The site on bacterial small ribosomal subunit protein uS8 poses a problem of mixed charge. Glutamates and lysines lie close together on its strands and loops, so an antibody must pair with each kind without crowding it with like charge. Every structure and binding outcome here comes from a computer model, and none has been measured in an experiment.

Target: MNFMDSISNMIIMLKNASLAGKESISFPSSKIKNAIAECLKKEGYVGQVSKKVKKGFPVLEIELVYTDKTPKITEVERISKQSRRVYFKMKDIHSIRNGSGLLVLSTPKGILSGKEARKEQVGGEALFKLW

Starting antibody Fv: VH: QVQLQESGPGLVKPSETLSLTCTVSGYSITKGGRWNWIRQPFGKGLEWMGYISYDGSTNFNPSLKNRVTISRDTSKNQFSLKLSSVTAADTAVYYCARIRSTSDDNYWGQGTTVTVSS VL: DIQMTQSPSSLSASVGDRVTITCRASQDIDIDLNWYQQKPGKAPKLLIYYNSYLASGVPSRFSGSGSGTDYTFTISSLQPEDIATYFCQQSWRGLVTFGGGTKLEIK

This is the structural model for those sequences.
Amino acid sequence: MNFMDSISNMIIMLKNASLAGKESISFPSSKIKNAIAECLKKEGYVGQVSKKVKKGFPVLEIELVYTDKTPKITEVERISKQSRRVYFKMKDIHSIRNGSGLLVLSTPKGILSGKEARKEQVGGEALFKLW
Amino acid sequence: QVQLQESGPGLVKPSETLSLTCTVSGYSITKGGRWNWIRQPFGKGLEWMGYISYDGSTNFNPSLKNRVTISRDTSKNQFSLKLSSVTAADTAVYYCARIRSTSDDNYWGQGTTVTVSS
Amino acid sequence: DIQMTQSPSSLSASVGDRVTITCRASQDIDIDLNWYQQKPGKAPKLLIYYNSYLASGVPSRFSGSGSGTDYTFTISSLQPEDIATYFCQQSWRGLVTFGGGTKLEIK
Repeated sequence: MNFMDSISNMIIMLKNASLAGKESISFPSSKIKNAIAECLKKEGYVGQVSKKVKKGFPVLEIELVYTDKTPKITEVERISKQSRRVYFKMKDIHSIRNGSGLLVLSTPKGILSGKEARKEQVGGEALFKLW
Repeated sequence: QVQLQESGPGLVKPSETLSLTCTVSGYSITKGGRWNWIRQPFGKGLEWMGYISYDGSTNFNPSLKNRVTISRDTSKNQFSLKLSSVTAADTAVYYCARIRSTSDDNYWGQGTTVTVSS
Repeated sequence: DIQMTQSPSSLSASVGDRVTITCRASQDIDIDLNWYQQKPGKAPKLLIYYNSYLASGVPSRFSGSGSGTDYTFTISSLQPEDIATYFCQQSWRGLVTFGGGTKLEIK
């Protein structure tokens, strides 16, 4: 069964393109994907995020990040799924891999990293983590 | 709007180091992109030499990697090529370029001819 | 090390002809391929990116197709201004390789 939601597709595409050494990746634009991309950019996991048009359709283009040919994104894990939503209260948010990874949440204040959500004193739906 | 311009000596003696600089205007080389050096001997094909990426990472043509260095000066929005131990076989037109496959953001300088001769 | 074998190396055709140029990669490049036009004394100009997308301002008579290792560039109706050398280019794993070029002449 290869069913995946659009957030799962996005983070798997980011992982696969990074492992393939690609400069950038693009996919159909949406509000949630744009907000996730900006969160990742703010946290240094991707570079420039741009909206472009390909064959008349809006796409989101994302620059990938490398250090010494090693991609910044090496693994992804979807936490909340359409079949099972996962929510964290602010007090339940924890560092990922001893502070070396990133948790991304959908909160009342927007798409935030776990660190940002704690700073803004909000909880939310845990979308995914990556490292 | 984005423009690339090569600069450097047009004549280099054998065994010396060829040094070229590319000045980029209209786009910051630290915001995105892979910034390439490509050369073309007269009447021949294109040979990719390497790039420096917006994040500072580099990659080089394996056949040239022990002779090629690519660096950048982000304050001047420039990136540079050094090719060591040149011979007559290194005589070519040298281009700097942004090459991209996911969009048409593809920009080339006009090229500069470098001759390796005594 | 991906080799790009481009054929033919030269081609002569008449205005209005359909022109086809091929590139074969030594391994699968997952359609990550560009096509360029280069006129004498000028830098290459991007025509097609990512196998089949037309660059801005490029006439619709130019097209690209293919998959895996085999890629085709087509001019549907040759025009006098299409005299140039044409190159394919791939960038798998961040290593860039150009095809050997096809010199196109018009009778």

Heavy- and light-chain residues carry the prefixes H: and L:, target residues carry none, and numbering is sequential along each chain. Each step is compared with the parent sequence, the best design so far.

## Step 1: H:Arg34

H:Arg34His is predicted to diminish binding. In CDR-H1, the arginine hydrogen-bonds to the Gly21 backbone, lies against Glu23 and bonds to it through its own backbone. Histidine is shorter and mostly neutral, so it probably cannot cover this loop, although the variant's pose is uncertain. The parent sequence stays.

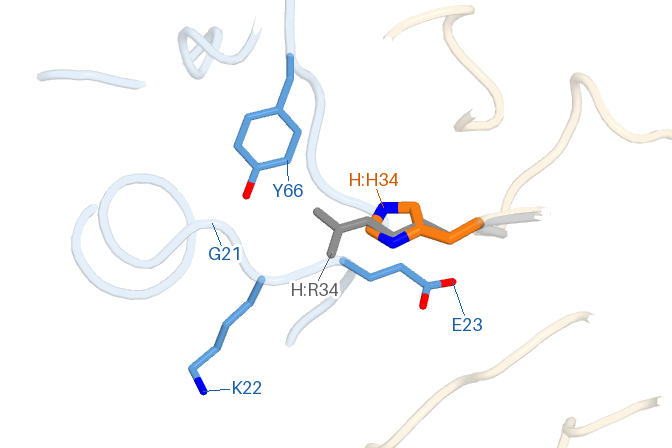
H:Arg34His overlaid on the parent pose, with the old side chain gray, the new one orange, and target residues Gly21, Lys22, Glu23 and Tyr66 blue. Only one of the repeated predictions is pictured each time, with dashes for its possible hydrogen bonds; the text follows the consensus of the predictions, so the two can differ.

## Step 2: H:Arg100

H:Arg100Tyr comes out behind in the prediction and is dropped. This CDR-H3 arginine forms salt bridges with Glu23, Glu61 and Glu63 and hydrogen-bonds to Ser24. The variant cannot be placed reliably, but a neutral ring would leave this acidic cluster without a central countercharge.

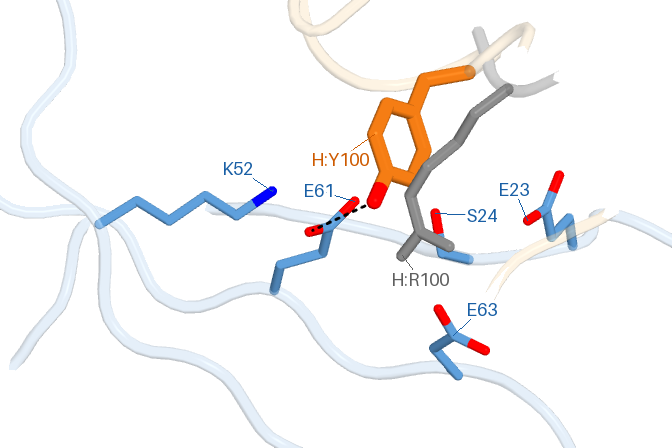
H:Arg100Tyr with Glu23, Ser24, Lys52, Glu61 and Glu63.

## Step 3: H:Tyr54 and L:Leu95

Together, H:Tyr54Ser and L:Leu95Arg are predicted to boost binding, and both enter the parent sequence. The CDR-H2 tyrosine rests on Gly47 and Glu63 and hydrogen-bonds to the Leu64 backbone. Serine makes no lasting contact, nor does either residue at L:95 in CDR-L3.

Nearby, the H:Gly33 backbone gains a hydrogen bond to Glu63, and H:Arg100 shifts its packing from Glu23 to Glu61 and Glu63. Hydrogen bonds from H:Arg100 to Ser24 and from H:Asp55 to Tyr66 disappear. Removing the ring may let the loops settle differently, but neither replacement is tested alone.

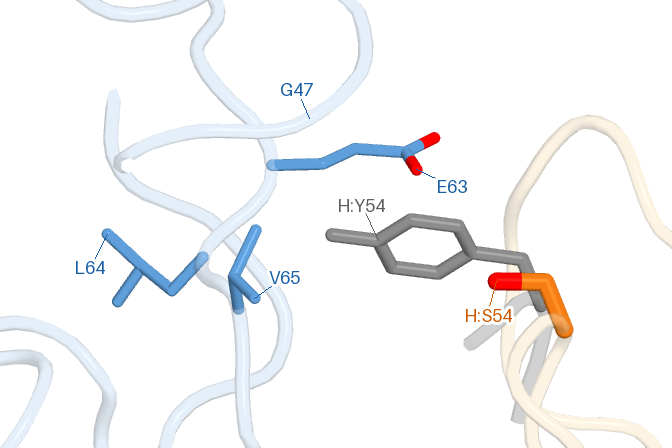
H:Tyr54Ser with Gly47, Glu63, Leu64 and Val65.

## Step 4: L:Tyr53 and L:Arg93

The pair L:Tyr53Asn and L:Arg93Leu falls far behind in the prediction and is discarded. The CDR-L2 tyrosine lies against Lys54 and Lys55, while the arginine in CDR-L3 forms a backbone-to-backbone bond with Ala20. Asparagine offers the lysine chains less surface, and leucine might alter the loop's shape. With no dependable pose, both explanations are tentative.

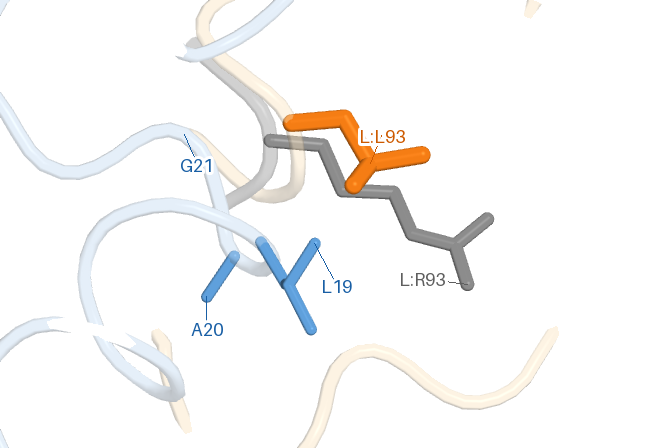
L:Arg93Leu with Leu19, Ala20 and Gly21.

## Step 5: H:Gly32 and H:Thr58

Combining H:Gly32Asp with H:Thr58Ile is predicted to diminish binding sharply, so neither is kept. The glycine in CDR-H1 only grazes Glu63, as the threonine in CDR-H2 does Lys69. Such faint contacts do not explain the loss, and the model finds no convincing pose.

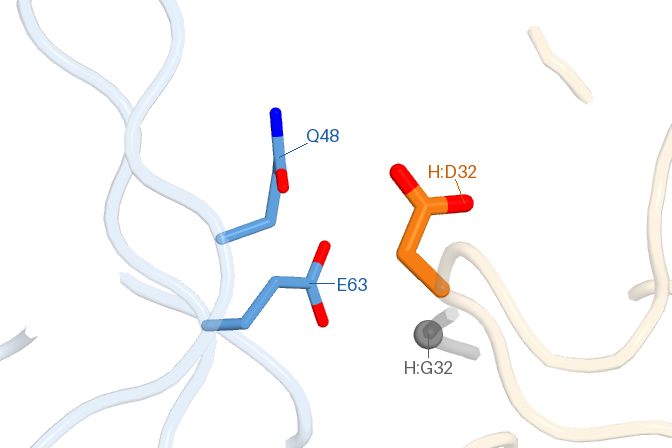
H:Gly32Asp with Gln48 and Glu63.

## Step 6: H:Arg98

H:Arg98Phe lands far behind in the prediction and is set aside. At the base of CDR-H3, the arginine forms a salt bridge with Glu63. The new pose is uncertain, but phenylalanine cannot supply that charge and may also disturb the loop.

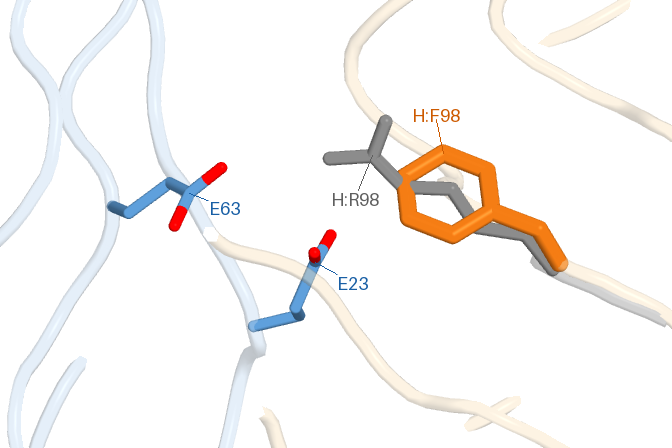
H:Arg98Phe overlaid on the parent pose, with Glu23 and Glu63.

## Step 7: L:Gly94

L:Gly94Phe is predicted to boost binding and joins the parent sequence. Glycine at this CDR-L3 position merely brushes Ala20 and Gly21. Phenylalanine nestles against Gly21, Tyr66 and Lys69, and H:Thr102 gains contact with Ser26. The ring probably fills vacant space, where a tyrosine and the hydrocarbon stem of a lysine offer nonpolar surface.

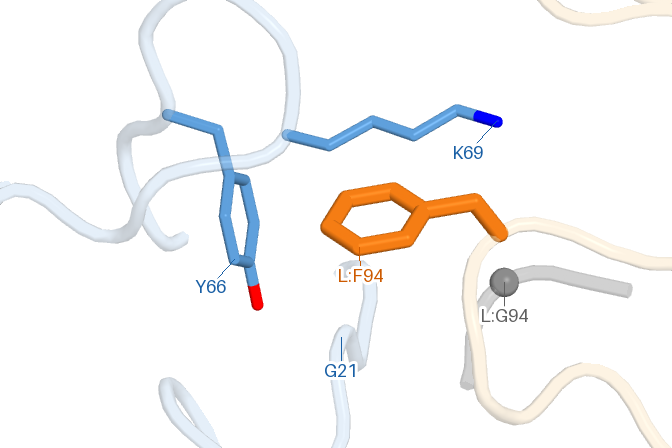
L:Gly94Phe with Gly21, Tyr66 and Lys69.

## Step 8: H:Thr30, H:Gly32, H:Thr102 and L:Ile31

The combination of H:Thr30Ser, H:Gly32Asp, H:Thr102Ser and L:Ile31Asn comes out ahead in the prediction, and all are carried forward. H:30 and L:31 have no persistent target contact before or after, while H:Asp32 now leans on Gln48. In CDR-H3, H:Ser102 keeps threonine's hydrogen bonds to Ser24 and Glu61, but its backbone bonds to Ser26 instead of Lys54.

H:Gly33 now hydrogen-bonds to Glu23, H:Ser54 to Glu63 and H:Arg100 to Ser24, though that arginine lets go of Glu63. The reorganized network may explain the gain, which no single replacement can claim. Since H:Gly32Asp also appears in step 5, the loss there may reflect H:Thr58Ile or the different context.

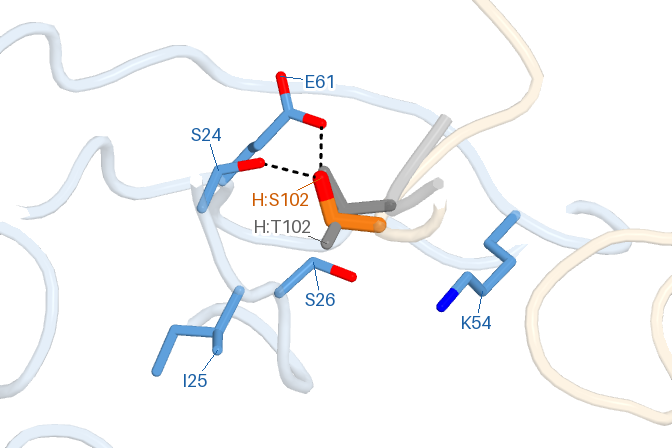
H:Thr102Ser with Ser24, Ile25, Ser26, Lys54 and Glu61.

## Step 9: H:Ile99

H:Ile99Arg is predicted to diminish binding greatly and is not adopted. This CDR-H3 isoleucine hardly meets Glu23, and the variant has no reliable pose. The contacts give no explanation, though isoleucine may help support the loop.

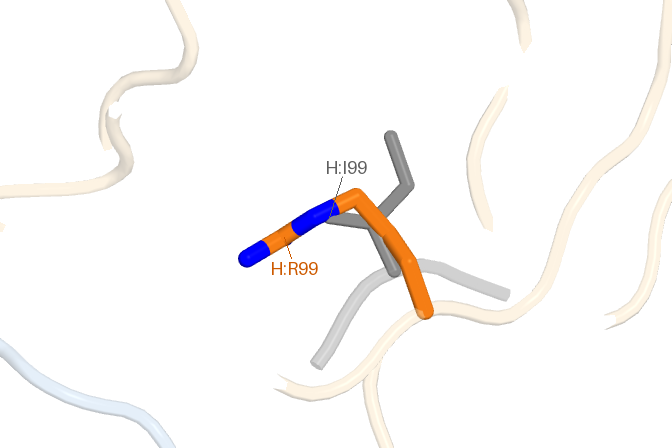
H:Ile99Arg overlaid on the parent pose, with no target residue close enough to be drawn.

## Step 10: H:Gly33, H:Arg100, H:Ser102 and H:Ser103

With H:Gly33Asn, H:Arg100Met, H:Ser102Asp and H:Ser103Lys, the design comes out far behind in the prediction, and the parent sequence stands. In the parent, the glycine backbone bonds to Glu23, the arginine pairs with Glu23 and Glu61, and both serines hydrogen-bond to Glu61. Methionine removes a countercharge, and aspartate would bring negative charge beside Glu61. Either could hurt, but the pose is uncertain and the effects cannot be separated.

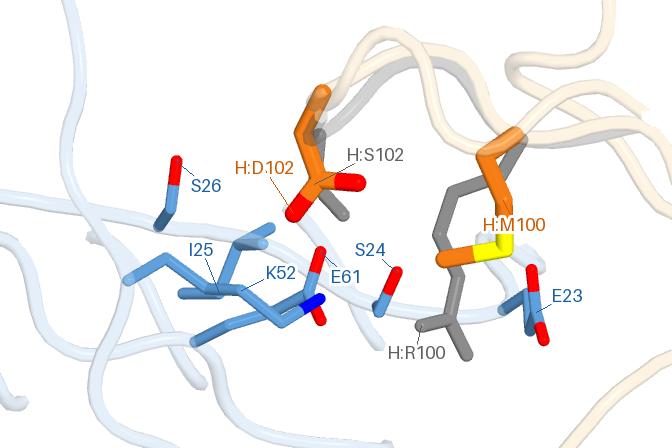
H:Ser102Asp and H:Arg100Met overlaid on the parent pose, with Glu23, Ser24, Ile25, Ser26, Lys52 and Glu61.

## Step 11: H:Arg34 and L:Phe94

H:Arg34Lys with L:Phe94Glu is predicted to diminish binding markedly, and both are dropped. Lysine keeps the charge but lacks the broad guanidinium group that bonds to the Gly21 backbone. Glutamate puts a charge where the ring meets Gly21, Tyr66 and Lys69. Either may contribute, though the model cannot settle on a pose.

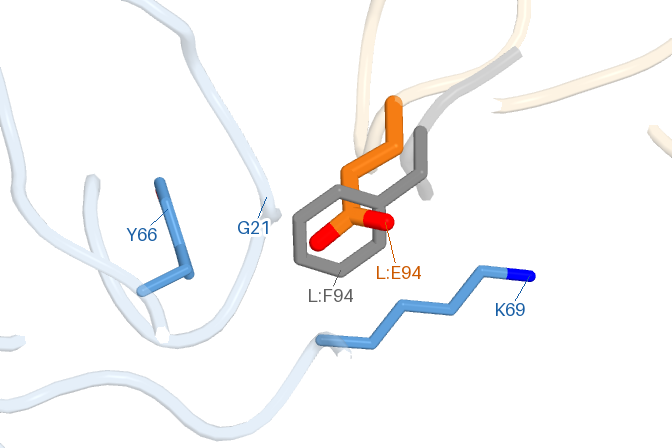
L:Phe94Glu overlaid on the parent pose, with Gly21, Tyr66 and Lys69.

## Step 12: H:Asp32, H:Ser103, L:Trp92 and L:Phe94

H:Asp32Ser, H:Ser103Tyr, L:Trp92Ala and L:Phe94Leu together come out far behind in the prediction and are discarded. H:Ser32 gives up Gln48, as does its neighbor H:Lys31. H:Tyr103 trades a hydrogen bond to Glu61 for packing against Lys52 and Glu61. In CDR-L3, alanine loses most of tryptophan's contact with Ala20 and Lys22, while leucine keeps phenylalanine's partners. H:Asn59 also loses its hydrogen bond to Lys69. A new salt bridge from H:Arg98 to Glu23 apparently cannot make up for these losses.

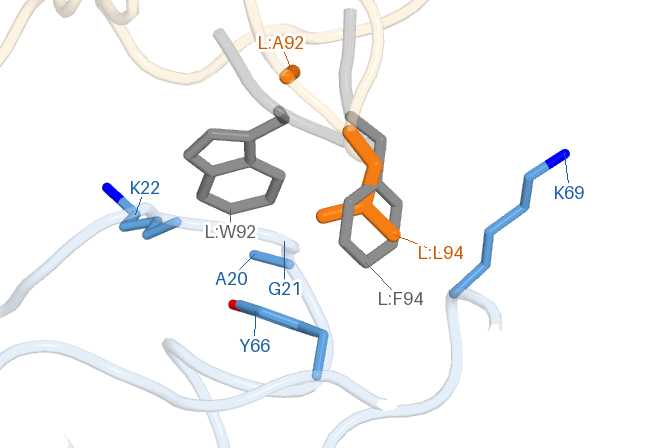
L:Phe94Leu and L:Trp92Ala with Ala20, Gly21, Lys22, Tyr66 and Lys69.

## Step 13: H:Ile99 and L:Ser91

Pairing H:Ile99Tyr with L:Ser91Tyr is predicted to diminish binding steeply, leaving the parent sequence unchanged. H:Tyr99 still only skims Glu23, and L:Tyr91 loses serine's faint contact with Gly21. H:Ser101 gains hydrogen bonds to Glu23 and Ser24, but L:Tyr53 leaves Lys54 and Lys55, and L:Trp92 leaves Ala20. The added bulk may shift the light chain away from the target.

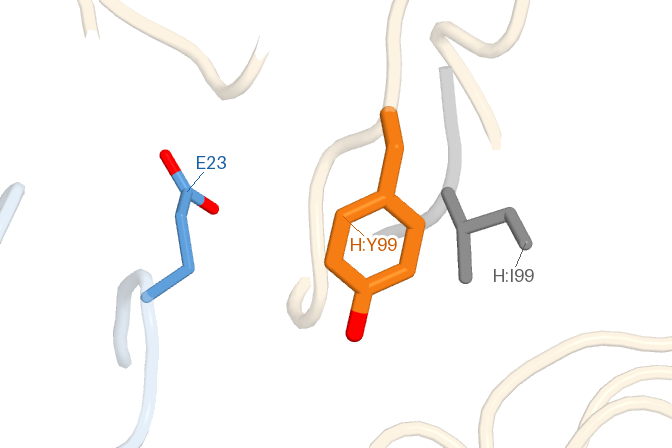
H:Ile99Tyr with Glu23.

## Step 14: H:Arg34 and H:Ile99

H:Arg34Val plus H:Ile99Val ends up far behind in the prediction and is not kept. Valine cannot reproduce arginine's side-chain bond to Gly21, and trimming the isoleucine might loosen CDR-H3. Without a trustworthy pose, neither can be singled out.

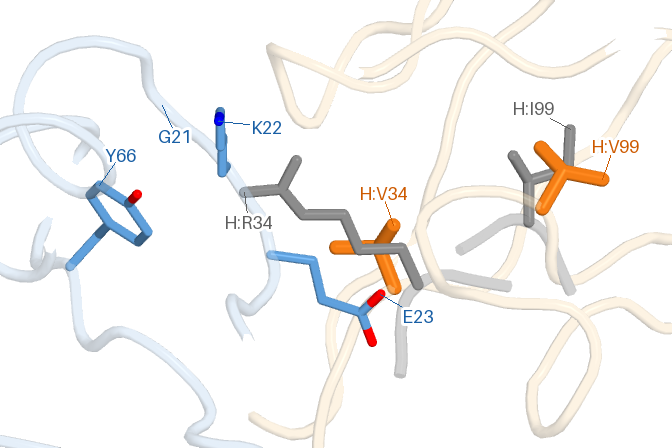
H:Arg34Val and H:Ile99Val overlaid on the parent pose, with Gly21, Lys22, Glu23 and Tyr66.

## Step 15: L:Trp92

L:Trp92Tyr is predicted to diminish binding, so tryptophan stays. Both rings rest against Ala20 and Lys22, but the salt bridge to Lys22 passes from L:Asp32 to L:Asp30, and H:Ser102 no longer lies against Glu61. The larger ring may simply fit this edge better.

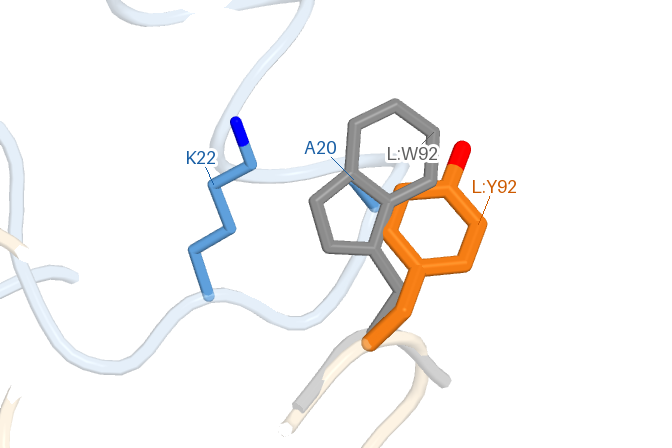
L:Trp92Tyr with Ala20 and Lys22.

## Step 16: H:Asp55

H:Asp55Val comes out behind in the prediction and is dropped. The CDR-H2 aspartate just reaches Tyr66, and valine makes no lasting contact. So small a difference does not clearly explain the result.

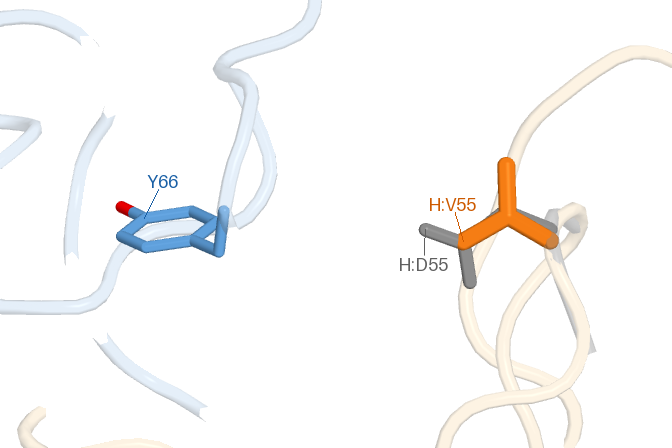
H:Asp55Val with Tyr66.

## The resulting design

The best design is the one from step 8, which comes out far ahead of the start in the prediction and has a confidently modelled interface. It carries H:Thr30Ser, H:Gly32Asp, H:Tyr54Ser, H:Thr102Ser, L:Ile31Asn, L:Gly94Phe and L:Leu95Arg.

Final sequence: VH: QVQLQESGPGLVKPSETLSLTCTVSGYSISKDGRWNWIRQPFGKGLEWMGYISSDGSTNFNPSLKNRVTISRDTSKNQFSLKLSSVTAADTAVYYCARIRSSSDDNYWGQGTTVTVSS VL: DIQMTQSPSSLSASVGDRVTITCRASQDIDNDLNWYQQKPGKAPKLLIYYNSYLASGVPSRFSGSGSGTDYTFTISSLQPEDIATYFCQQSWRFRVTFGGGTKLEIK

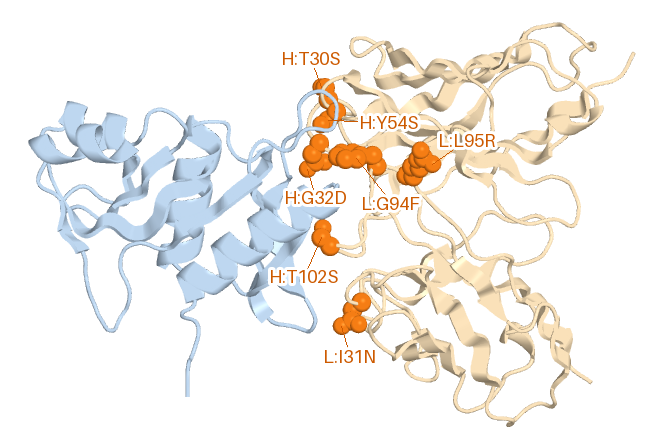
The whole final complex, with the target pale blue, the binder pale orange and the side chains that differ from the start as orange spheres.

## What this target wants

At the acidic center, the predictions favor arginines and small hydrogen-bonding residues. H:Arg100 pairs with Glu23 and Glu61, H:Arg34 holds the Gly21 backbone, and arginine is also preferred at H:98. Serines at H:54, H:102 and H:103 bond to Glu63, Ser24 and Glu61, although their individual worth is untested.

Around that center, they favor aromatic rings: L:Phe94 against Gly21, Tyr66 and Lys69, L:Trp92 against Ala20 and Lys22, and L:Tyr53 against Lys54 and Lys55. In the modelled complex, H:Asp105 and L:Asp32 answer the charges of Lys52 and Lys22.

The predictions argue against replacing these heavy-chain arginines or shrinking the light-chain rings. They also urge caution at H:Ile99 and H:Asp55, where even a residue with little target contact may be costly to replace.